Mutating a minibinder against a Sphingobacteriaceae response regulatory domain-containing protein

Target sequence: MQKISILAVGTNEKIMATILRLINQNPQWQGDIALSSETARALLLSANYNLILLGSGSDESKIRLILKDLGQNIPVVLHYGGGSGLLLCEINEALKPSSI

Starting binder: SEREELRELLEELIEEQEERLNEEAPGDEELRRRFERLVEGYERMIERAMNDEDFEEYKPIYYRAVRSFPEDMEEIKEERREELEEER

Modelled complex:
């Protein structure tokens, strides 16, 4: 059974570890963490992701430029406010098929 | 409606947490900015819920998120506390 792969990008190790734990609690999801845009680029080159989650300290413009440069059309969720409680709602909304 | 109940619940939680913030960390403008950004995230979530054609399917997730607001506040307070410890 293929899991939904989520790449979380942010600079705060403790927050990103919490986010990873929450993602992996869902047996249908799996996550990776990138603490920099350079690491995010390396991971995007080496694996396939269904969603990118941008957390505290991430550079949205640089991540979107990397995706454009790699020709990847992956939804990007912004989670700058912190707070793991909002996370599941944000992820599920981004994974919904758009009908518009 | 249930969407309005979610908004009212969030508003109550925001008021309670803002009151605690003002008591516990008066003058910490960075923590207040983080609080305000967290509130903005939750308010955007409520606006999505108000317009979500699939609200009934996602209702438990919306309620769980709103009820978790105090935990999110504790997370940003802890992050701020750690930063202040490092500045010493």
């Amino acid at each position: 059974m293929q899991k939904i792969s989520i790449l979380a990008v942010g600079t705060n190790e403790k927050i990103m570890a919490t986010i990873l734990r929450l993602i992996n609690q869902n047996p249908q999801w799996q996550g990776d963490i990138a603490l920099s845009s350079e690491t995010a680029r390396a991971l995007l080159l080496s694996a396939n992701y269904n969603l990118i989650l941008l957390g505290s300290g991430s550079d949205e413009s640089k991540i979107r430029l990397i995706l454009k440069d790699l020709g990847q059309n992956i939804p990007v969720v912004l989670h700058y406010g912190g707070g793991s409680g909002l996370l599941l709602c944000e992820i599920n909304e981004a994974l919904k098929p758009s009908s518009i | 409606s249930e969407r309005e109940e979610l908004r009212e619940l969030l508003e109550e939680l925001i008021e309670e947490q803002e009151e605690r913030l003002n008591e516990e960390a008066p003058g910490d403008e960075e923590l207040r900015r983080r609080f305000e950004r967290l509130v903005e995230g939750y308010e955007r979530m409520i606006e999505r819920a108000m317009n979500d054609e699939d609200f009934e399917e996602y209702k438990p997730i919306y309620y769980r998120a709103v009820r978790s607001f105090p935990e999110d506040m504790e997370e940003i307070k802890e992050e701020r506390r750690e930063e202040l410890e490092e500045e010493r």

All structures and binding changes here are computed predictions, not laboratory measurements.

1. Problem: What is the verdict on Glu82Tyr in the binder's third helix? Solution: Neutral, as predicted. Neither the starting design nor this candidate docks reliably, so there are no contacts to compare. The starting design remains the parent.

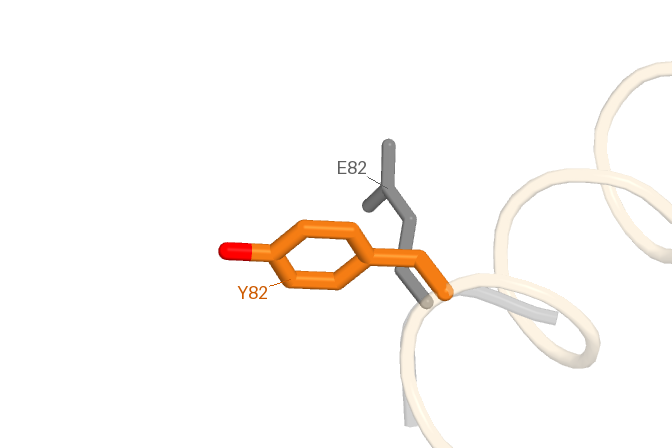
Glu82Tyr is shown with the old side chain gray and the new one orange; target residues, blue in these close-ups, are too distant to appear. Each close-up shows one of several predicted models, with close polar atoms joined by dashes; only those that persist from model to model count as bonds in the text.

2. Problem: Is Met45Ser, in the binder's second helix, a good or bad idea for binding? Solution: A bad idea; predicted binding drops. Serine is much smaller and more polar than methionine, but with both placements uncertain, no particular contact can be blamed. The parent stays.

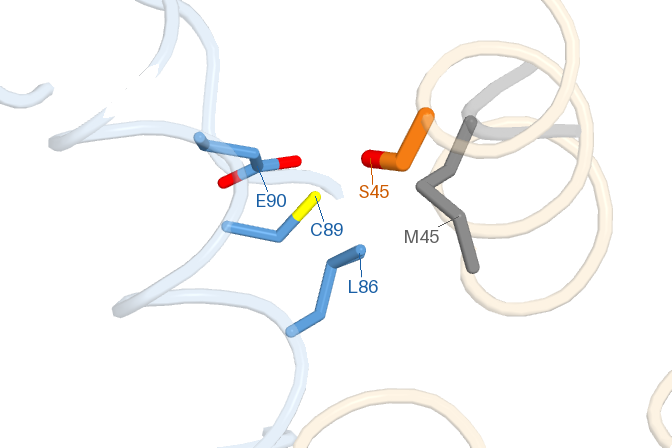
Met45Ser is shown with target Leu86, Cys89 and Glu90.

3. Problem: What is the binding consequence of Tyr58Glu in the third helix? Solution: None is predicted. Exchanging a ring for an acid leaves the binder still without a dependable pose, so this says little about what the position prefers. The mutation is not kept.

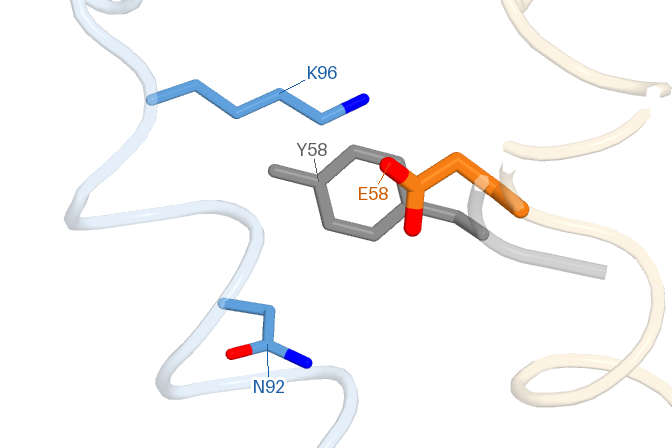
Tyr58Glu is shown with target Asn92 and Lys96.

4. Problem: What is the verdict on Met45Phe? Solution: Beneficial, by prediction. The previously unsettled binder now docks with confidence, with Phe45 lying against Leu86, Cys89, Glu90 and Glu93 on a target helix. A broad, rigid ring probably covers this patch better than flexible methionine. This candidate becomes the parent.

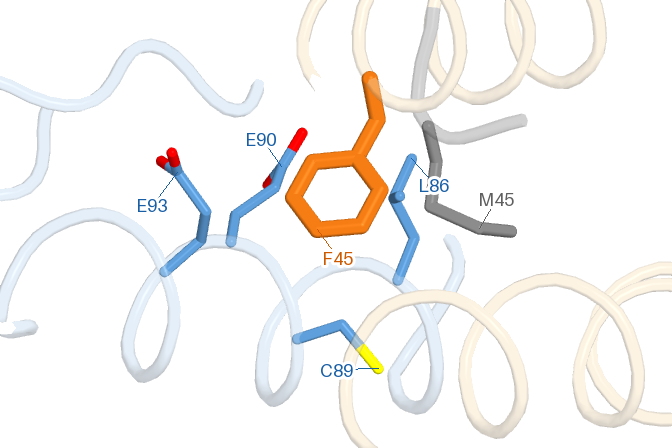
Met45Phe is shown with target Leu86, Cys89, Glu90 and Glu93.

5. Problem: Is Tyr58Phe a good or bad idea? Solution: A good idea; predicted affinity rises. Both rings rest against target Lys96, and binder Ile61 gains contact with target Glu93. Removing the hydroxyl may let the third helix sit closer while preserving the ring's contact with lysine. Phe58 joins Phe45 in the parent.

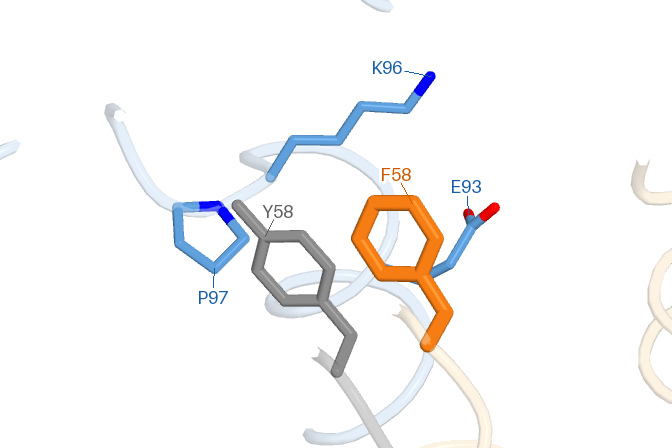
Tyr58Phe is shown with target Glu93, Lys96 and Pro97.

6. Problem: How would you sum up Ile61Ala, in the third helix? Solution: A steep predicted decline. Ile61 fits against target Cys89, Asn92 and Glu93, whereas the alanine candidate has no reliable placement. A lone methyl group probably cannot fill the space that the branched side chain occupies. Ile61 stays.

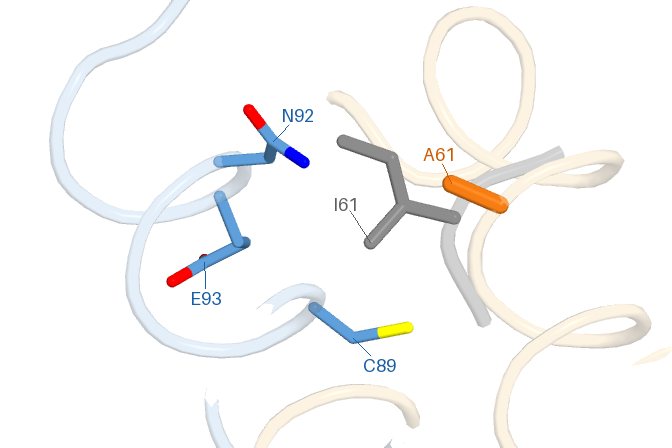
Ile61Ala is shown with target Cys89, Asn92 and Glu93.

7. Problem: What is the verdict on Arg37Thr in the second helix? Solution: Detrimental, as modelled. Arg37 only grazes target Gly81, while in the candidate both Thr37 and binder Arg44 touch target Tyr80. These added contacts do not explain the drop, though threonine's weaker preference for helices could contribute. The parent is unchanged.

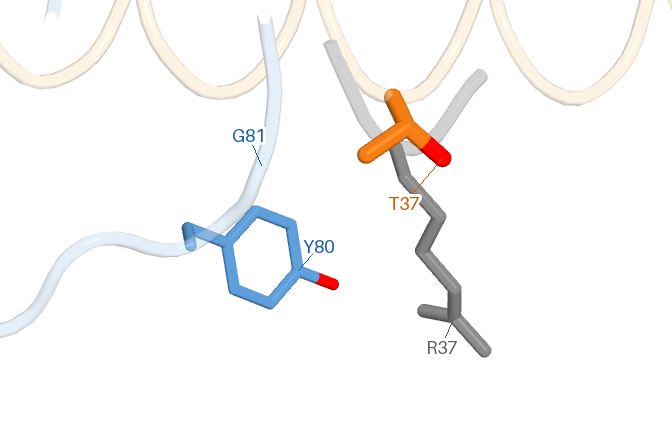
Arg37Thr is shown with target Tyr80 and Gly81.

8. Problem: Is Glu75Leu, in the third helix, a good or bad idea? Solution: A bad idea; predicted binding falls sharply. Glu75 hydrogen-bonds to both the backbone and side chain of target Ser84. Leucine's side chain can make neither bond, and the docking becomes uncertain, suggesting that this polar anchor helps position the binder. Glu75 stays.

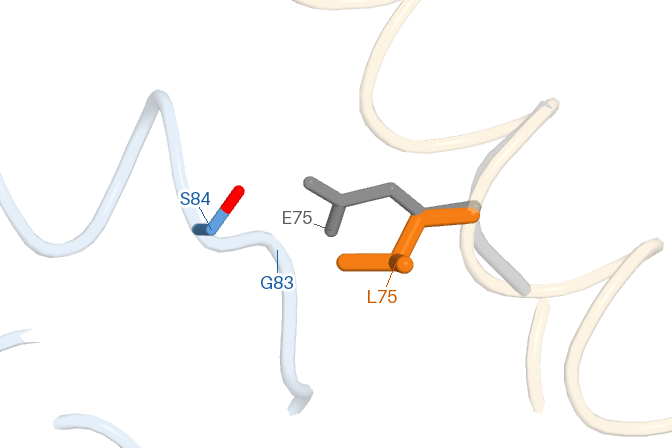
Glu75Leu is shown with target Gly83 and Ser84.

9. Problem: In brief, what does Phe45Leu do to binding? Solution: It causes a large predicted decline. The ring's contacts with target Leu86, Cys89, Glu90 and Glu93 give way to an unresolved pose. Leucine, like methionine, is hydrophobic, so the patch seems to need the size and flat shape of a ring as well. Phe45 stays.

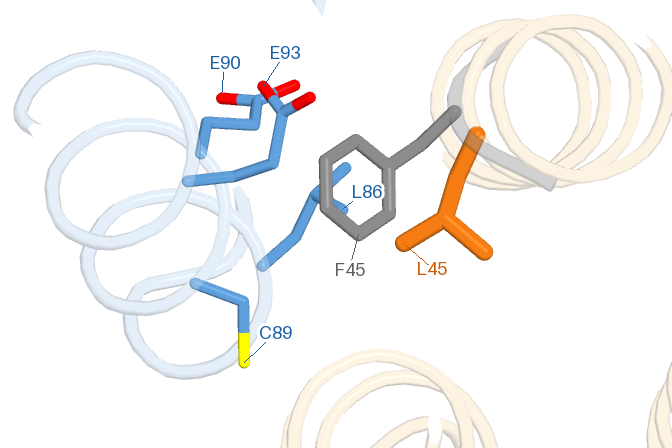
Phe45Leu is shown with target Leu86, Cys89, Glu90 and Glu93.

10. Problem: What is the verdict on Phe58Met? Solution: Detrimental, by prediction. Methionine keeps the contact with target Lys96 and adds target Glu93, while binder Leu38 reaches target Gly82. The extra contacts do not account for the loss; a rigid ring may simply support the lysine better than a flexible chain. The parent keeps Phe58.

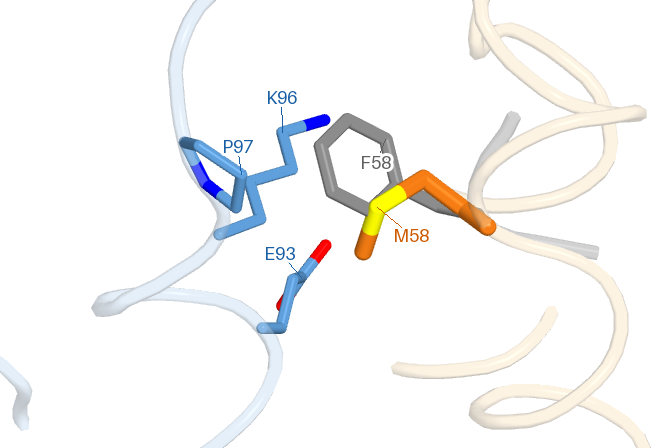
Phe58Met is shown with target Glu93, Lys96 and Pro97.

11. Problem: Is Arg48Tyr, in the second helix, a good or bad idea? Solution: A bad idea; expected binding drops steeply. Arg48 forms a salt bridge with target Glu93. Uncharged tyrosine cannot replace that pairing, which probably explains why the candidate no longer finds a convincing position on the target. Arg48 stays.

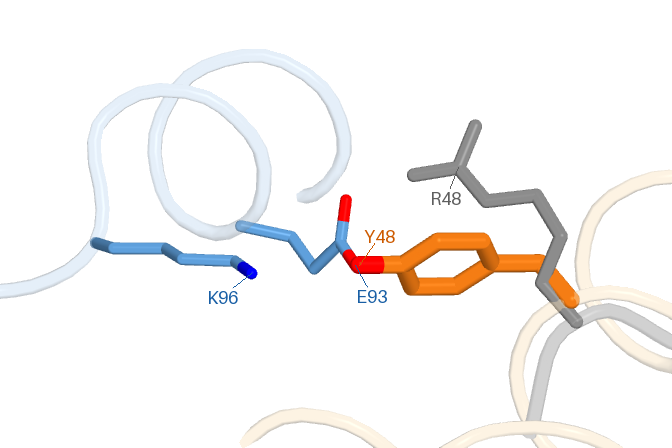
Arg48Tyr is shown with target Glu93 and Lys96.

12. Problem: How would you sum up Asp52Arg, in the loop between the second and third helices? Solution: A large predicted improvement. Asp52 puts a negative charge near target Glu93, whereas Arg52 forms a salt bridge with it. Binder Arg48 now also presses against Glu93, and binder Asp54 gains a hydrogen bond to target Ser98 and contact with target Ile100. Turning repulsion into attraction probably draws the whole loop in. Arg52 enters the parent alongside Phe45 and Phe58.

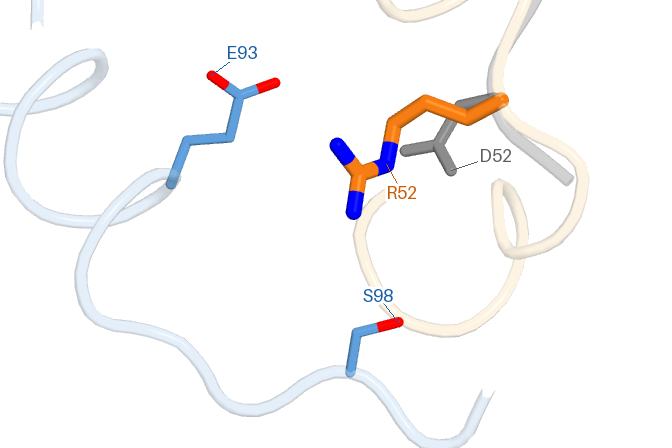
Asp52Arg is shown with target Glu93 and Ser98.

13. Problem: What is the verdict on Phe45Tyr? Solution: Detrimental, as computed. Tyrosine still meets target Leu86, Glu90 and Glu93 and adds a hydrogen bond to Glu93. However, it leaves target Cys89, and binder Arg48 loses its packing against Glu93. Accommodating the hydroxyl seems to shift the ring at a cost the new bond does not repay. Phe45 stays.

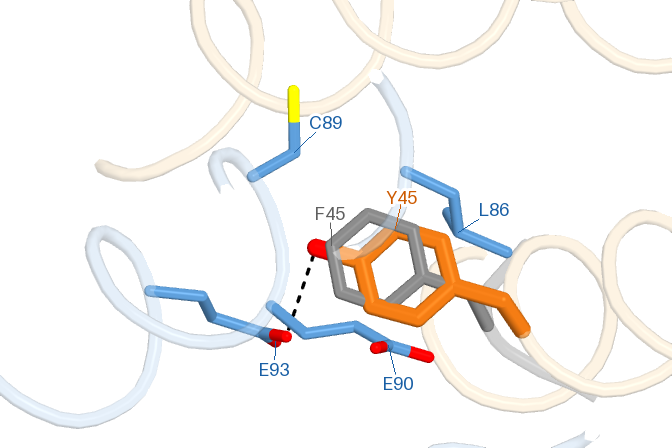
Phe45Tyr is shown with target Leu86, Cys89, Glu90 and Glu93.

14. Problem: Is Asp54Glu, in the binder's loop, a good or bad idea? Solution: A bad idea; modelled binding weakens. Glutamate retains the hydrogen bond to target Ser98 and the contact with target Ile100, and adds packing against Ser98. Yet binder Arg48 no longer nestles against target Glu93, so the extra length may nudge the loop and its neighbors out of place. Asp54 stays.

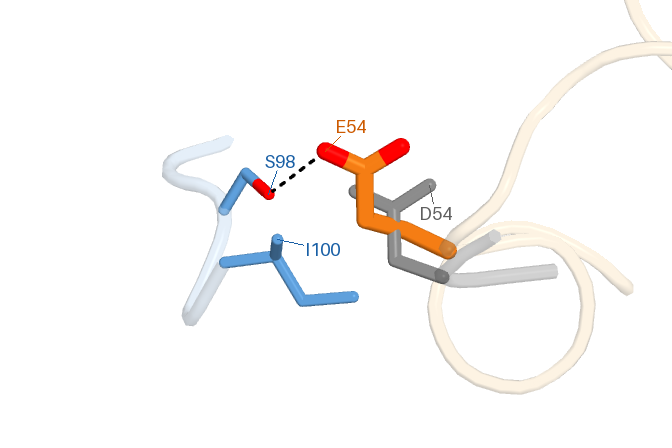
Asp54Glu is shown with target Ser98 and Ile100.

15. Problem: What is the consequence of Asp54Asn? Solution: Decline, by prediction. Asparagine bonds to the backbone of target Ser98 instead of its side chain and loses target Ile100. Binder Glu57 also loses its hydrogen bonds to target Ser99. Since both a longer acid and a similarly sized amide do worse, length and charge both appear to matter. The parent keeps Asp54.

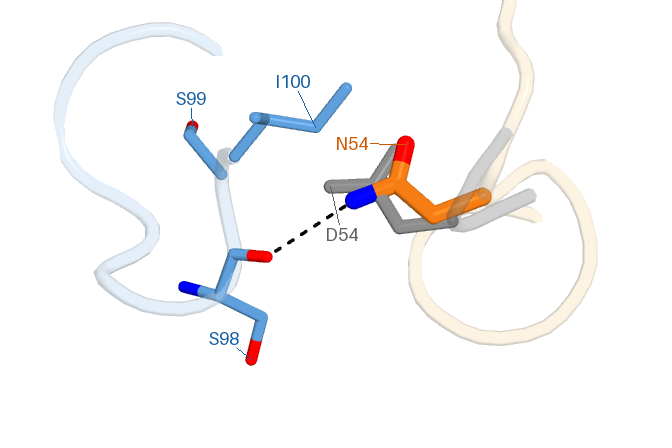
Asp54Asn is shown with target Ser98, Ser99 and Ile100.

16. Problem: What is the verdict on Tyr62His in the third helix? Solution: Detrimental, as predicted. Tyr62 both hydrogen-bonds to target Glu93 and leans against it, while histidine keeps only the bond. Binder Phe45 also loses target Cys89, and binder Arg48 its packing against Glu93. The larger ring probably helps hold this cluster together. Tyr62 stays.

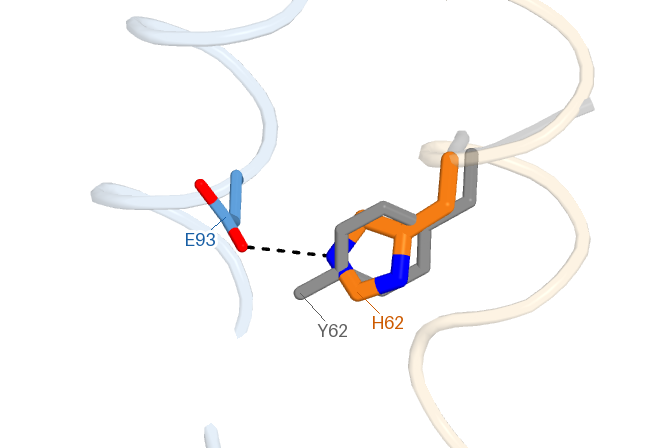
Tyr62His is shown with target Glu93.

17. Problem: Is Ala65Ile, in the third helix, a good or bad idea? Solution: A bad idea; predicted affinity falls a long way. Ala65 sits against target Cys89, and with isoleucine no trustworthy pose emerges. The helices probably approach too closely here to admit a bulky, branched side chain. Ala65 stays.

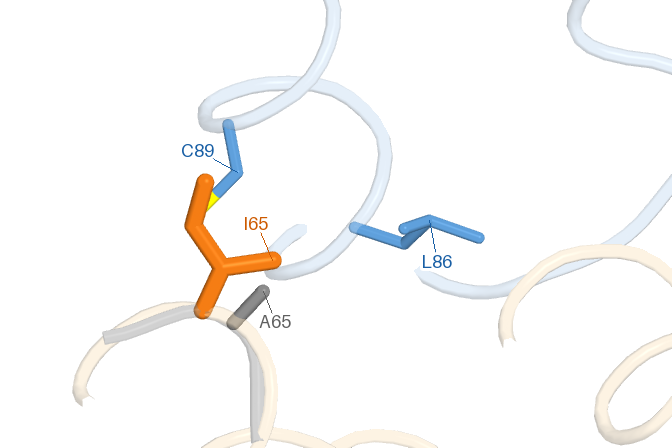
Ala65Ile is shown with target Leu86 and Cys89.

18. Problem: What does Glu75Asp do to binding? Solution: Decline is the prediction. Aspartate only brushes target Ser84, giving up glutamate's hydrogen bonds, and binder Arg48 loses its packing against target Glu93. The charge is unchanged, so the shorter side chain probably lacks the necessary reach. The parent keeps Glu75.

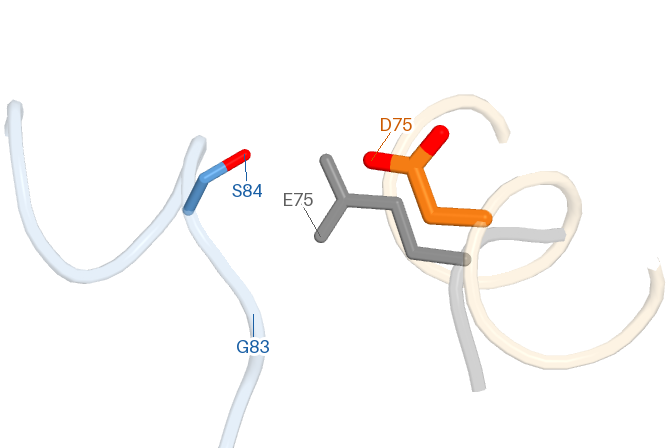
Glu75Asp is shown with target Gly83 and Ser84.

The best design carries Met45Phe, Tyr58Phe and Asp52Arg. It has a confidently modelled interface and is predicted to bind far better than the starting design.

Final binder: SEREELRELLEELIEEQEERLNEEAPGDEELRRRFERLVEGYERFIERAMNREDFEEFKPIYYRAVRSFPEDMEEIKEERREELEEER

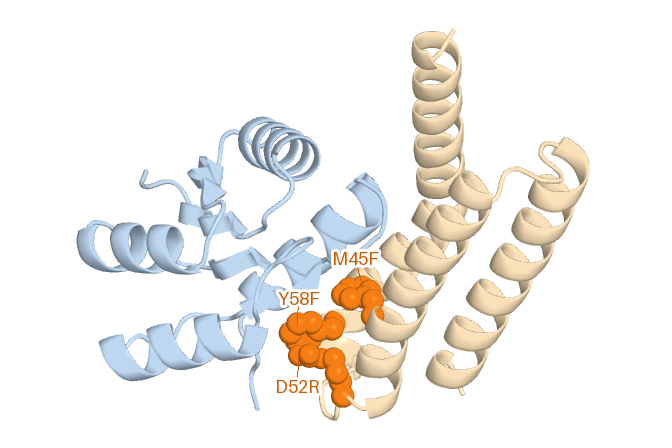
The final complex shows the target in pale blue and the binder in pale orange, with side chains that differ from the start as orange spheres.

The predictions favor a binder that covers the target helix from Ser84 to Glu93 and the tail beyond it. At the center, they favor phenylalanine at binder position 45, isoleucine at 61 and a small alanine at 65, all against target Cys89. Target Glu93 is best met by positive charges at binder positions 48 and 52, together with the ring and hydroxyl of binder Tyr62. Binder Phe58 supplies a nonpolar ring beside target Lys96.

At the edges, the predictions favor acids of the proper length: binder Glu75 for target Ser84, and binder Asp54 for target Ser98. Binder Glu57 also bonds to target Ser99, and binder Asp72 to the backbone of target Gly85 and Leu86, though neither binder residue is mutated here.

The predictions argue against a negative charge beside target Glu93, added bulk at binder position 65, smaller side chains at 45, 61 or 62, and a hydroxyl on the rings at 45 or 58. They also discourage accepting a mutation merely because it adds a contact, since that gain can come with a poorer fit elsewhere.